Interviewer: What surface of the target does this nanobody cover?

Designer: A helical stretch and neighbouring loops and strands of a tRNA (guanine-N(1)-)-methyltransferase C-terminal domain-containing protein from Myxococcota. Every structure and every shift in binding here is computed, not measured.

Interviewer: The target sequence is: MRLALALVHYPVLDRSGETVTTAITNLDLHDMARSARTYGAERLFVVHPVAAQRALAERIKEHWVLGSGKRRIPDRAVALDVLSVVPSLDDVYSALSGSGRRGVEVWTTAAASRGLPVTSYAATRARLAQASDPVVILFGTGWGLAPEVIADADVRIEPIRAEASTGYNHLSVRAACAITLDRLLGDRNAG

The starting nanobody is: QVQLVESGGGLVQAGGSLRLSCAASGFTISRNVTGWYRQAPGKQRELVAAITSDGLTYYADFVEGRFTISRGNAKNTVYLQMNSLSVEDTAVYYCATWITNDKGILREYWGQGTQVTVSS

In silico complex, binder last:
Amino acid sequence: MRLALALVHYPVLDRSGETVTTAITNLDLHDMARSARTYGAERLFVVHPVAAQRALAERIKEHWVLGSGKRRIPDRAVALDVLSVVPSLDDVYSALSGSGRRGVEVWTTAAASRGLPVTSYAATRARLAQASDPVVILFGTGWGLAPEVIADADVRIEPIRAEASTGYNHLSVRAACAITLDRLLGDRNAG
Amino acid sequence: QVQLVESGGGLVQAGGSLRLSCAASGFTISRNVTGWYRQAPGKQRELVAAITSDGLTYYADFVEGRFTISRGNAKNTVYLQMNSLSVEDTAVYYCATWITNDKGILREYWGQGTQVTVSS
């Protein structure tokens, strides 16, 4: 089984539904890299169309993997080895398969319910166990992935929902990533 | 109102030097990522150098140690010192900054550009 994650900064939505680009943050990079490493994802792709933002992410990676950061906080250095910073989703797919998009199982989180089917976590776990192509799970920043990305996906994983009815449903991308990975790959069989 | 104004371009002989300036108003330049881009006729705009809020710098491979990005926080200005210029450096040079609002949305701002022409 091959599993990768993608932290997507474009194309994502703002609150009004317009396509925007979001900023890369150190917190997202460190936390999602640790989650990727913990659950056995081979790669965390950081997708950003702006070269200056990619340069920032590369300098963060270089500082922690190769420089003084490794000596001071080794766990962060180990986690950041999984990072790959790329301009687009097509670059993610090409990195995972010589066939590009056709050779990759593309999965999304928190699907829009605009008539597109979603897949339960149970069915998604079963599909992951039998996957022959690499799987990449896309996590959208902002108010989520753009509709065209969701429509292109092979699997749209059902939304994360709490049992309590609080009316609040705005998990950070880091939290959504950790919860998704645990529901797919967590140790559910303790007895 | 966010503005970026480039200056310092012009005509220079190959091997010469220029210093470009990007004066910022309406925001604090040292709190944001700022970069220099260039665009030669018929080519795509390409990143030349960038400086982060933490002061880390990036240079494109074609710079080959010839350029230095820096900032003057008291003047709210970013600079690009360009040495050992060649004809291939002829382009319009743009200053750009990316400002993040409190919701994480990135807004991109560009100056009008300054022409750099390197004669052989």

Numbering runs sequentially along each chain, with no antibody scheme. Briefly, for the first step: I105Y and binding?

Designer: It greatly impairs predicted binding. I105, in the binder's CDR3 loop, rests against target V20. The tyrosine variant has no reliable modelled placement, so I can only infer that the ring is too bulky. Isoleucine stays.

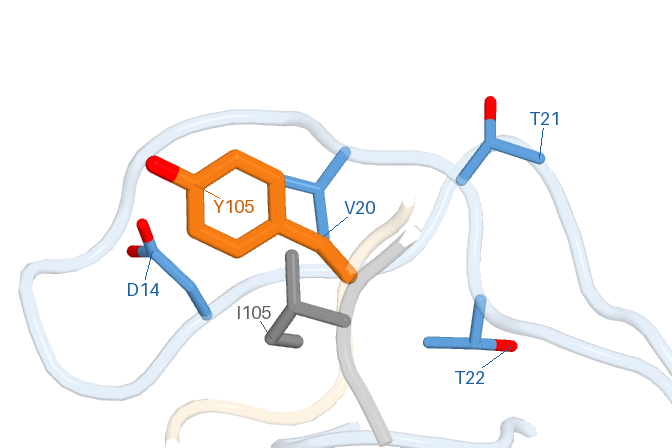
I105Y is shown near target D14, V20, T21 and T22, with the old side chain gray, the new one orange and target residues blue. The close-ups each come from a single predicted structure, whose polar contacts are dashed; the description keeps to bonds found in a majority of the models.

Interviewer: Might you tell me whether W98Y makes this a weaker binder?

Designer: Not weaker; it is predicted to be stronger. Either ring at this CDR3 position lies against target V50 and A52, but with tyrosine, the binder's framework residue Y37 also reaches target A51. The smaller ring may let the surfaces settle closer. W98Y is carried forward.

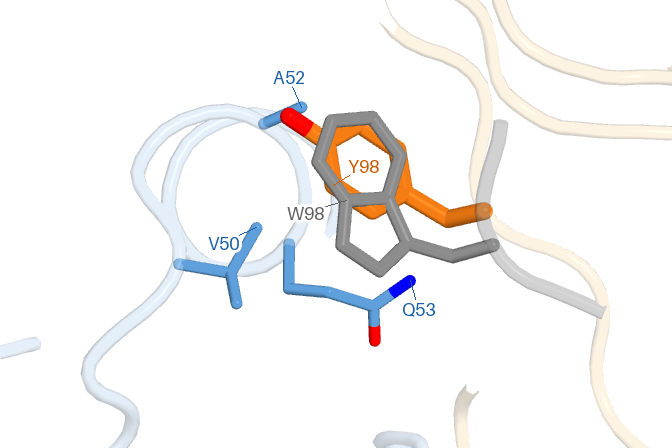
W98Y is shown with target V50, A52 and Q53.

Interviewer: What's the likely effect of adding Y58A?

Designer: A predicted gain in binding. Alanine keeps this CDR2 position's contact with target A55, and binder A50 now meets target A52. The tyrosine may hold CDR2 slightly away from the helix. The best design so far now carries W98Y and Y58A.

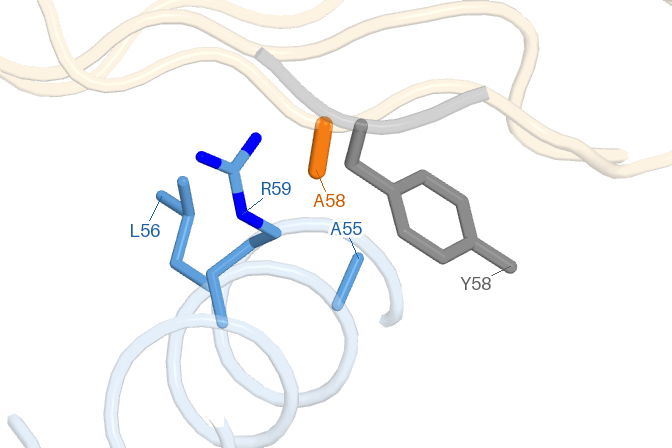
Y58A is shown with target A55, L56 and R59.

Interviewer: Assess whether G104E is likely to gain or lose affinity.

Designer: Neither; predicted affinity holds. G104 in CDR3 forms a backbone-to-backbone hydrogen bond with target A23. Glutamate preserves it and touches target T25, while binder K103 gains contact with target G142 and binder I105 with target W143. These additions bring no clear benefit, so glycine stays.

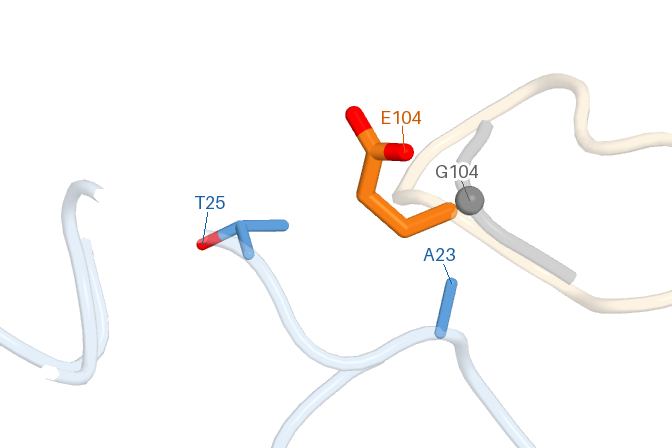
G104E is shown with target A23 and T25.

Interviewer: Briefly: G104F and binding?

Designer: No real effect is predicted. Phenylalanine also keeps the bond to target A23 and reaches T25. An aromatic ring does about as well as a charged group, which suggests that the side chain contributes little. The change is not kept.

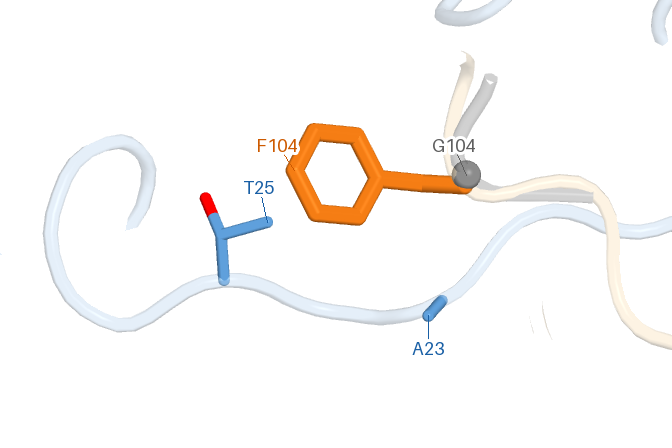
G104F is shown with target A23 and T25.

Interviewer: I wonder whether A50R weakens binding.

Designer: Yes, the prediction is far weaker than for the best design so far. A50 in CDR2 nestles against target A52 and L56. With arginine, the complex cannot be modelled with confidence. A long, charged side chain probably cannot fit where a methyl group meets that nonpolar patch, so alanine remains.

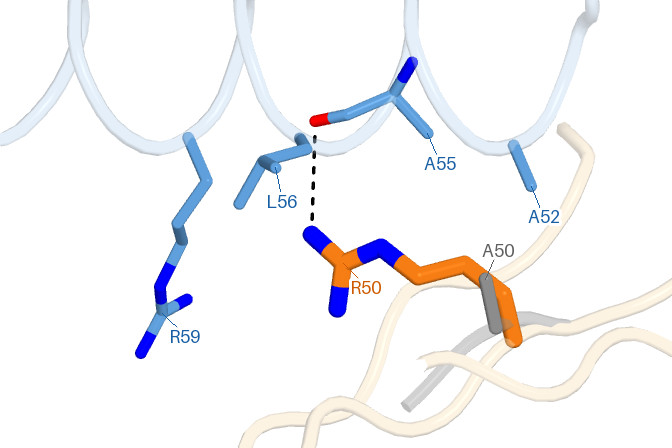
A50R is shown with target A52, A55, L56 and R59.

Interviewer: What should we expect from G104A?

Designer: No real change in computed binding. The backbone bond to target A23 persists, with no new contact. Glycine can adopt backbone shapes that other residues resist, but that freedom seems unnecessary here. The best design so far is unchanged.

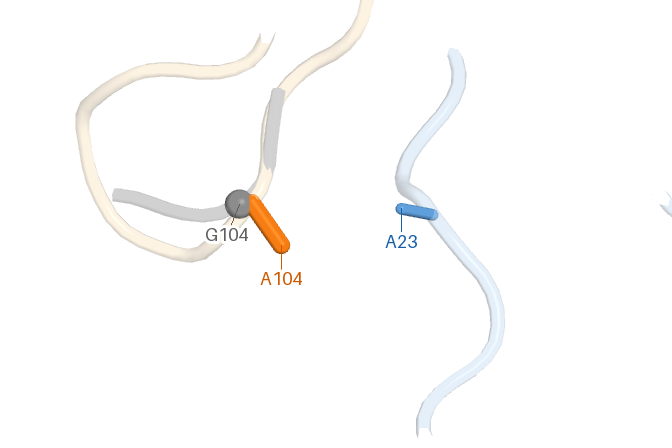
G104A is shown with target A23.

Interviewer: Is V33T likely to gain or lose affinity?

Designer: Likely neither, according to the prediction. V33 in CDR1 sits against target L56, whereas threonine only grazes target Q53 and L56. Threonine has a similar branched shape, with a hydroxyl replacing a methyl, and the looser contact appears to cost little. Valine is retained.

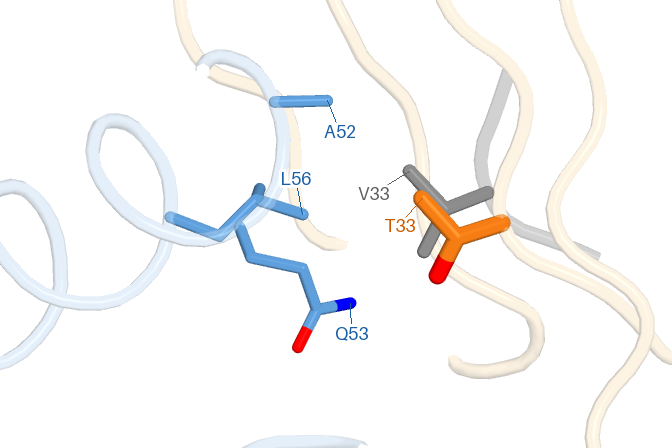
V33T is shown with target A52, Q53 and L56.

Interviewer: In short, what does I105W do to binding?

Designer: It severely impairs modelled binding. In the best design so far, isoleucine contacts target D14 and V20. Tryptophan touches both and adds target R15, so the contacts alone don't explain the loss. Taken with tyrosine, it suggests that this site accommodates large aromatic rings poorly. Isoleucine stays.

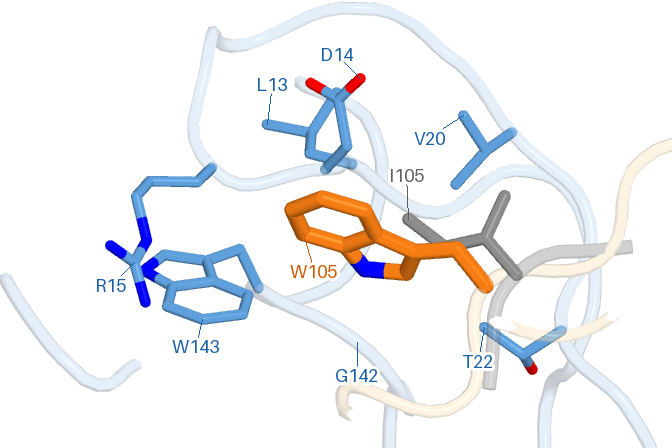
I105W is shown with target L13, D14, R15, V20, T22, G142 and W143.

Interviewer: Could you tell me if Y98M makes a weaker binder?

Designer: Not weaker, just about equivalent in the prediction. Methionine keeps tyrosine's contacts with target V50 and A52 and adds Q53, while binder E108 meets target V50. A flexible nonpolar chain apparently covers this patch as well as the ring does. With no clear gain, tyrosine remains.

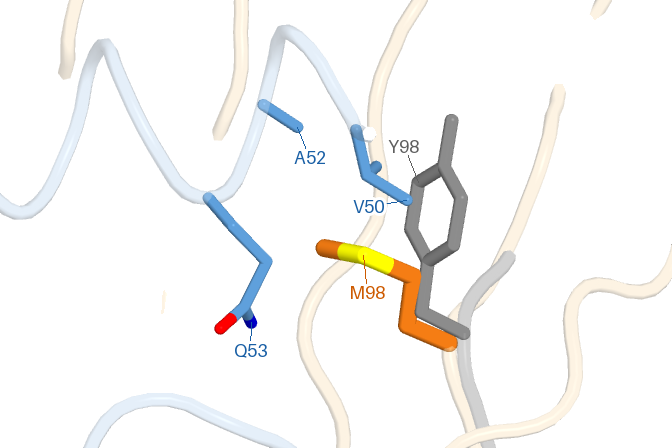
Y98M is shown with target V50, A52 and Q53.

Interviewer: What's the likely effect of T52S in the next step?

Designer: A gain in predicted binding. Both threonine and serine at this CDR2 position touch target L56, so the contacts offer no explanation. Dropping a methyl while keeping the hydroxyl might ease the fit against the helix. T52S joins W98Y and Y58A in the best design so far.

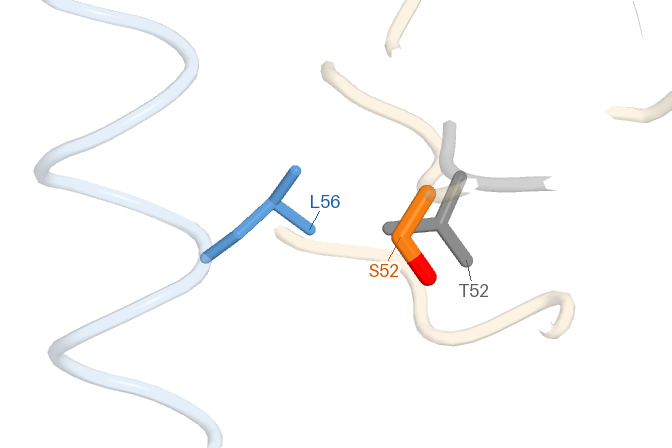
T52S is shown with target L56.

Interviewer: Assess whether the binder's L56Q change gains or loses affinity.

Designer: Affinity is expected to hold. The binder's leucine, in CDR2, lies against target L56, R59 and I60, and glutamine only brushes them. That nonpolar packing looks useful, yet seems largely dispensable. Leucine is kept.

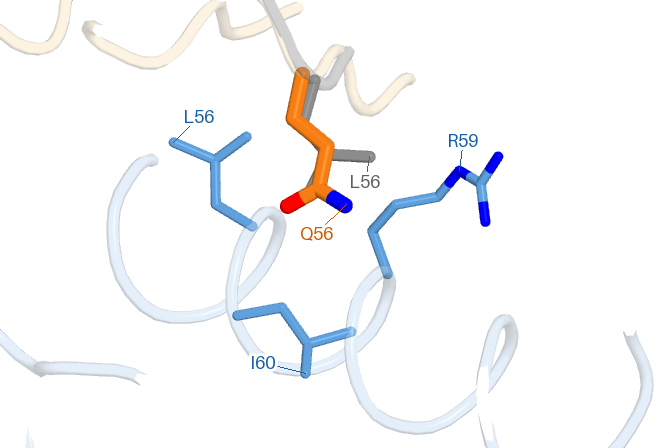
Binder L56Q is shown with target L56, R59 and I60.

Interviewer: Briefly: A58I and binding?

Designer: It impairs predicted binding. Like alanine in the best design so far, isoleucine contacts target A55, L56 and R59. Binder T100 gains contact with target A23, but binder A50 loses target L56. The branched side chain may prop CDR2 off the helix, so alanine stays.

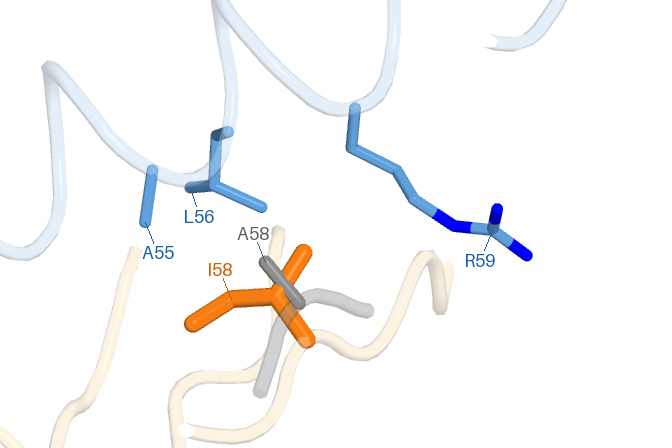
A58I is shown with target A55, L56 and R59.

Interviewer: I wonder if G104L makes the binder weaker.

Designer: No, its computed binding is about the same. Leucine retains glycine's backbone bond to target A23 and adds contact with T25. Again the backbone seems to be what matters, and the change is not carried forward.

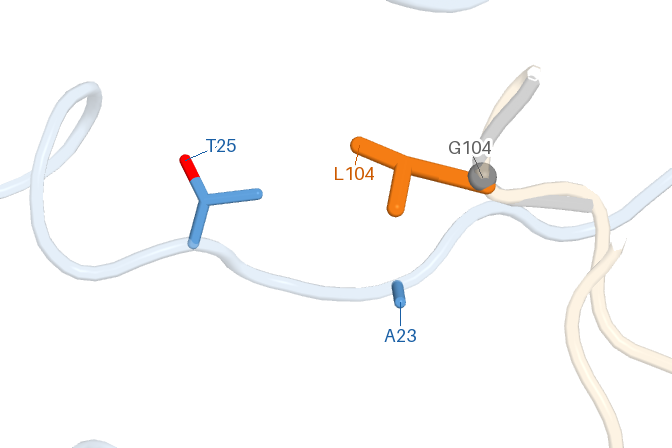
G104L is shown with target A23 and T25.

Interviewer: What's the likely effect of A58L?

Designer: A large predicted loss in binding. Leucine keeps alanine's contacts with target A55 and L56 but loses R59. As with isoleucine, binder T100 reaches target A23 while binder A50 parts from target L56. Tyrosine, isoleucine and leucine all fare worse than alanine here, which points to limited room. Alanine remains.

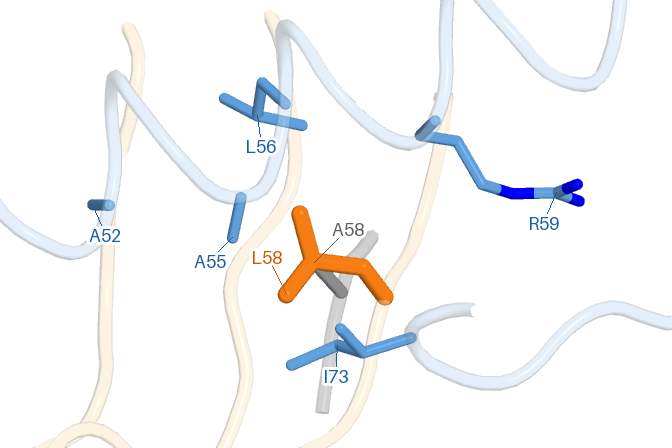
A58L is shown with target A52, A55, L56, R59 and I73.

Interviewer: Which design ranks best overall?

Designer: The one combining T52S, Y58A and W98Y. It is predicted to bind far better than the start, and its interface is modelled with confidence.

Its sequence is: QVQLVESGGGLVQAGGSLRLSCAASGFTISRNVTGWYRQAPGKQRELVAAISSDGLTAYADFVEGRFTISRGNAKNTVYLQMNSLSVEDTAVYYCATYITNDKGILREYWGQGTQVTVSS

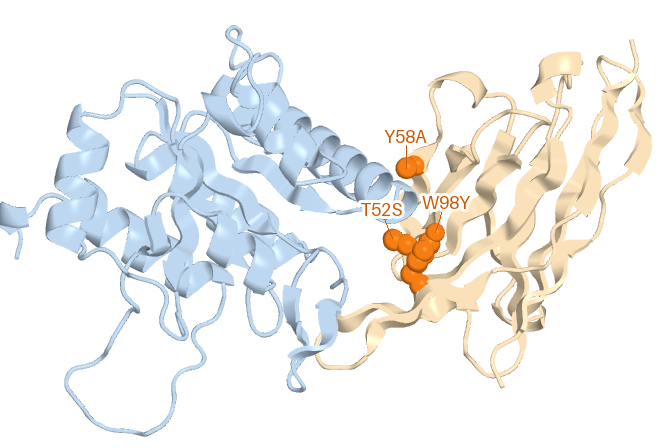
The whole final complex is shown with the target pale blue, the binder pale orange and the side chains that differ from the start as orange spheres.

Interviewer: So what does this target want from a binder?

Designer: Against the target helix, the predictions favor small CDR2 side chains: binder A50, S52 and A58, which together cover target A52, A55, L56 and R59. Binder T57 hydrogen-bonds through its backbone to target R59. From the framework, Y37 hydrogen-bonds to the backbone of target A52, and L47 covers target A51 and A52. At binder position 98, over target V50 and A52, tyrosine is preferred to tryptophan, and methionine serves about as well as tyrosine.

Along the target loop, binder G104 and L106 pair backbone to backbone with target A23 and T21, respectively. Between them, the predictions favor isoleucine at 105, against target D14 and V20. The roles of binder Y37, L47, T57 and L106 rest on modelled contacts alone, since no step changes them.

Binder position 104 accepts every replacement tried, and positions 33 and 56 each tolerate a polar residue of similar size. The predictions argue against arginine at binder position 50, bulky side chains at 58 and large aromatic rings at 105. They favor a close fit over simply touching more of the target.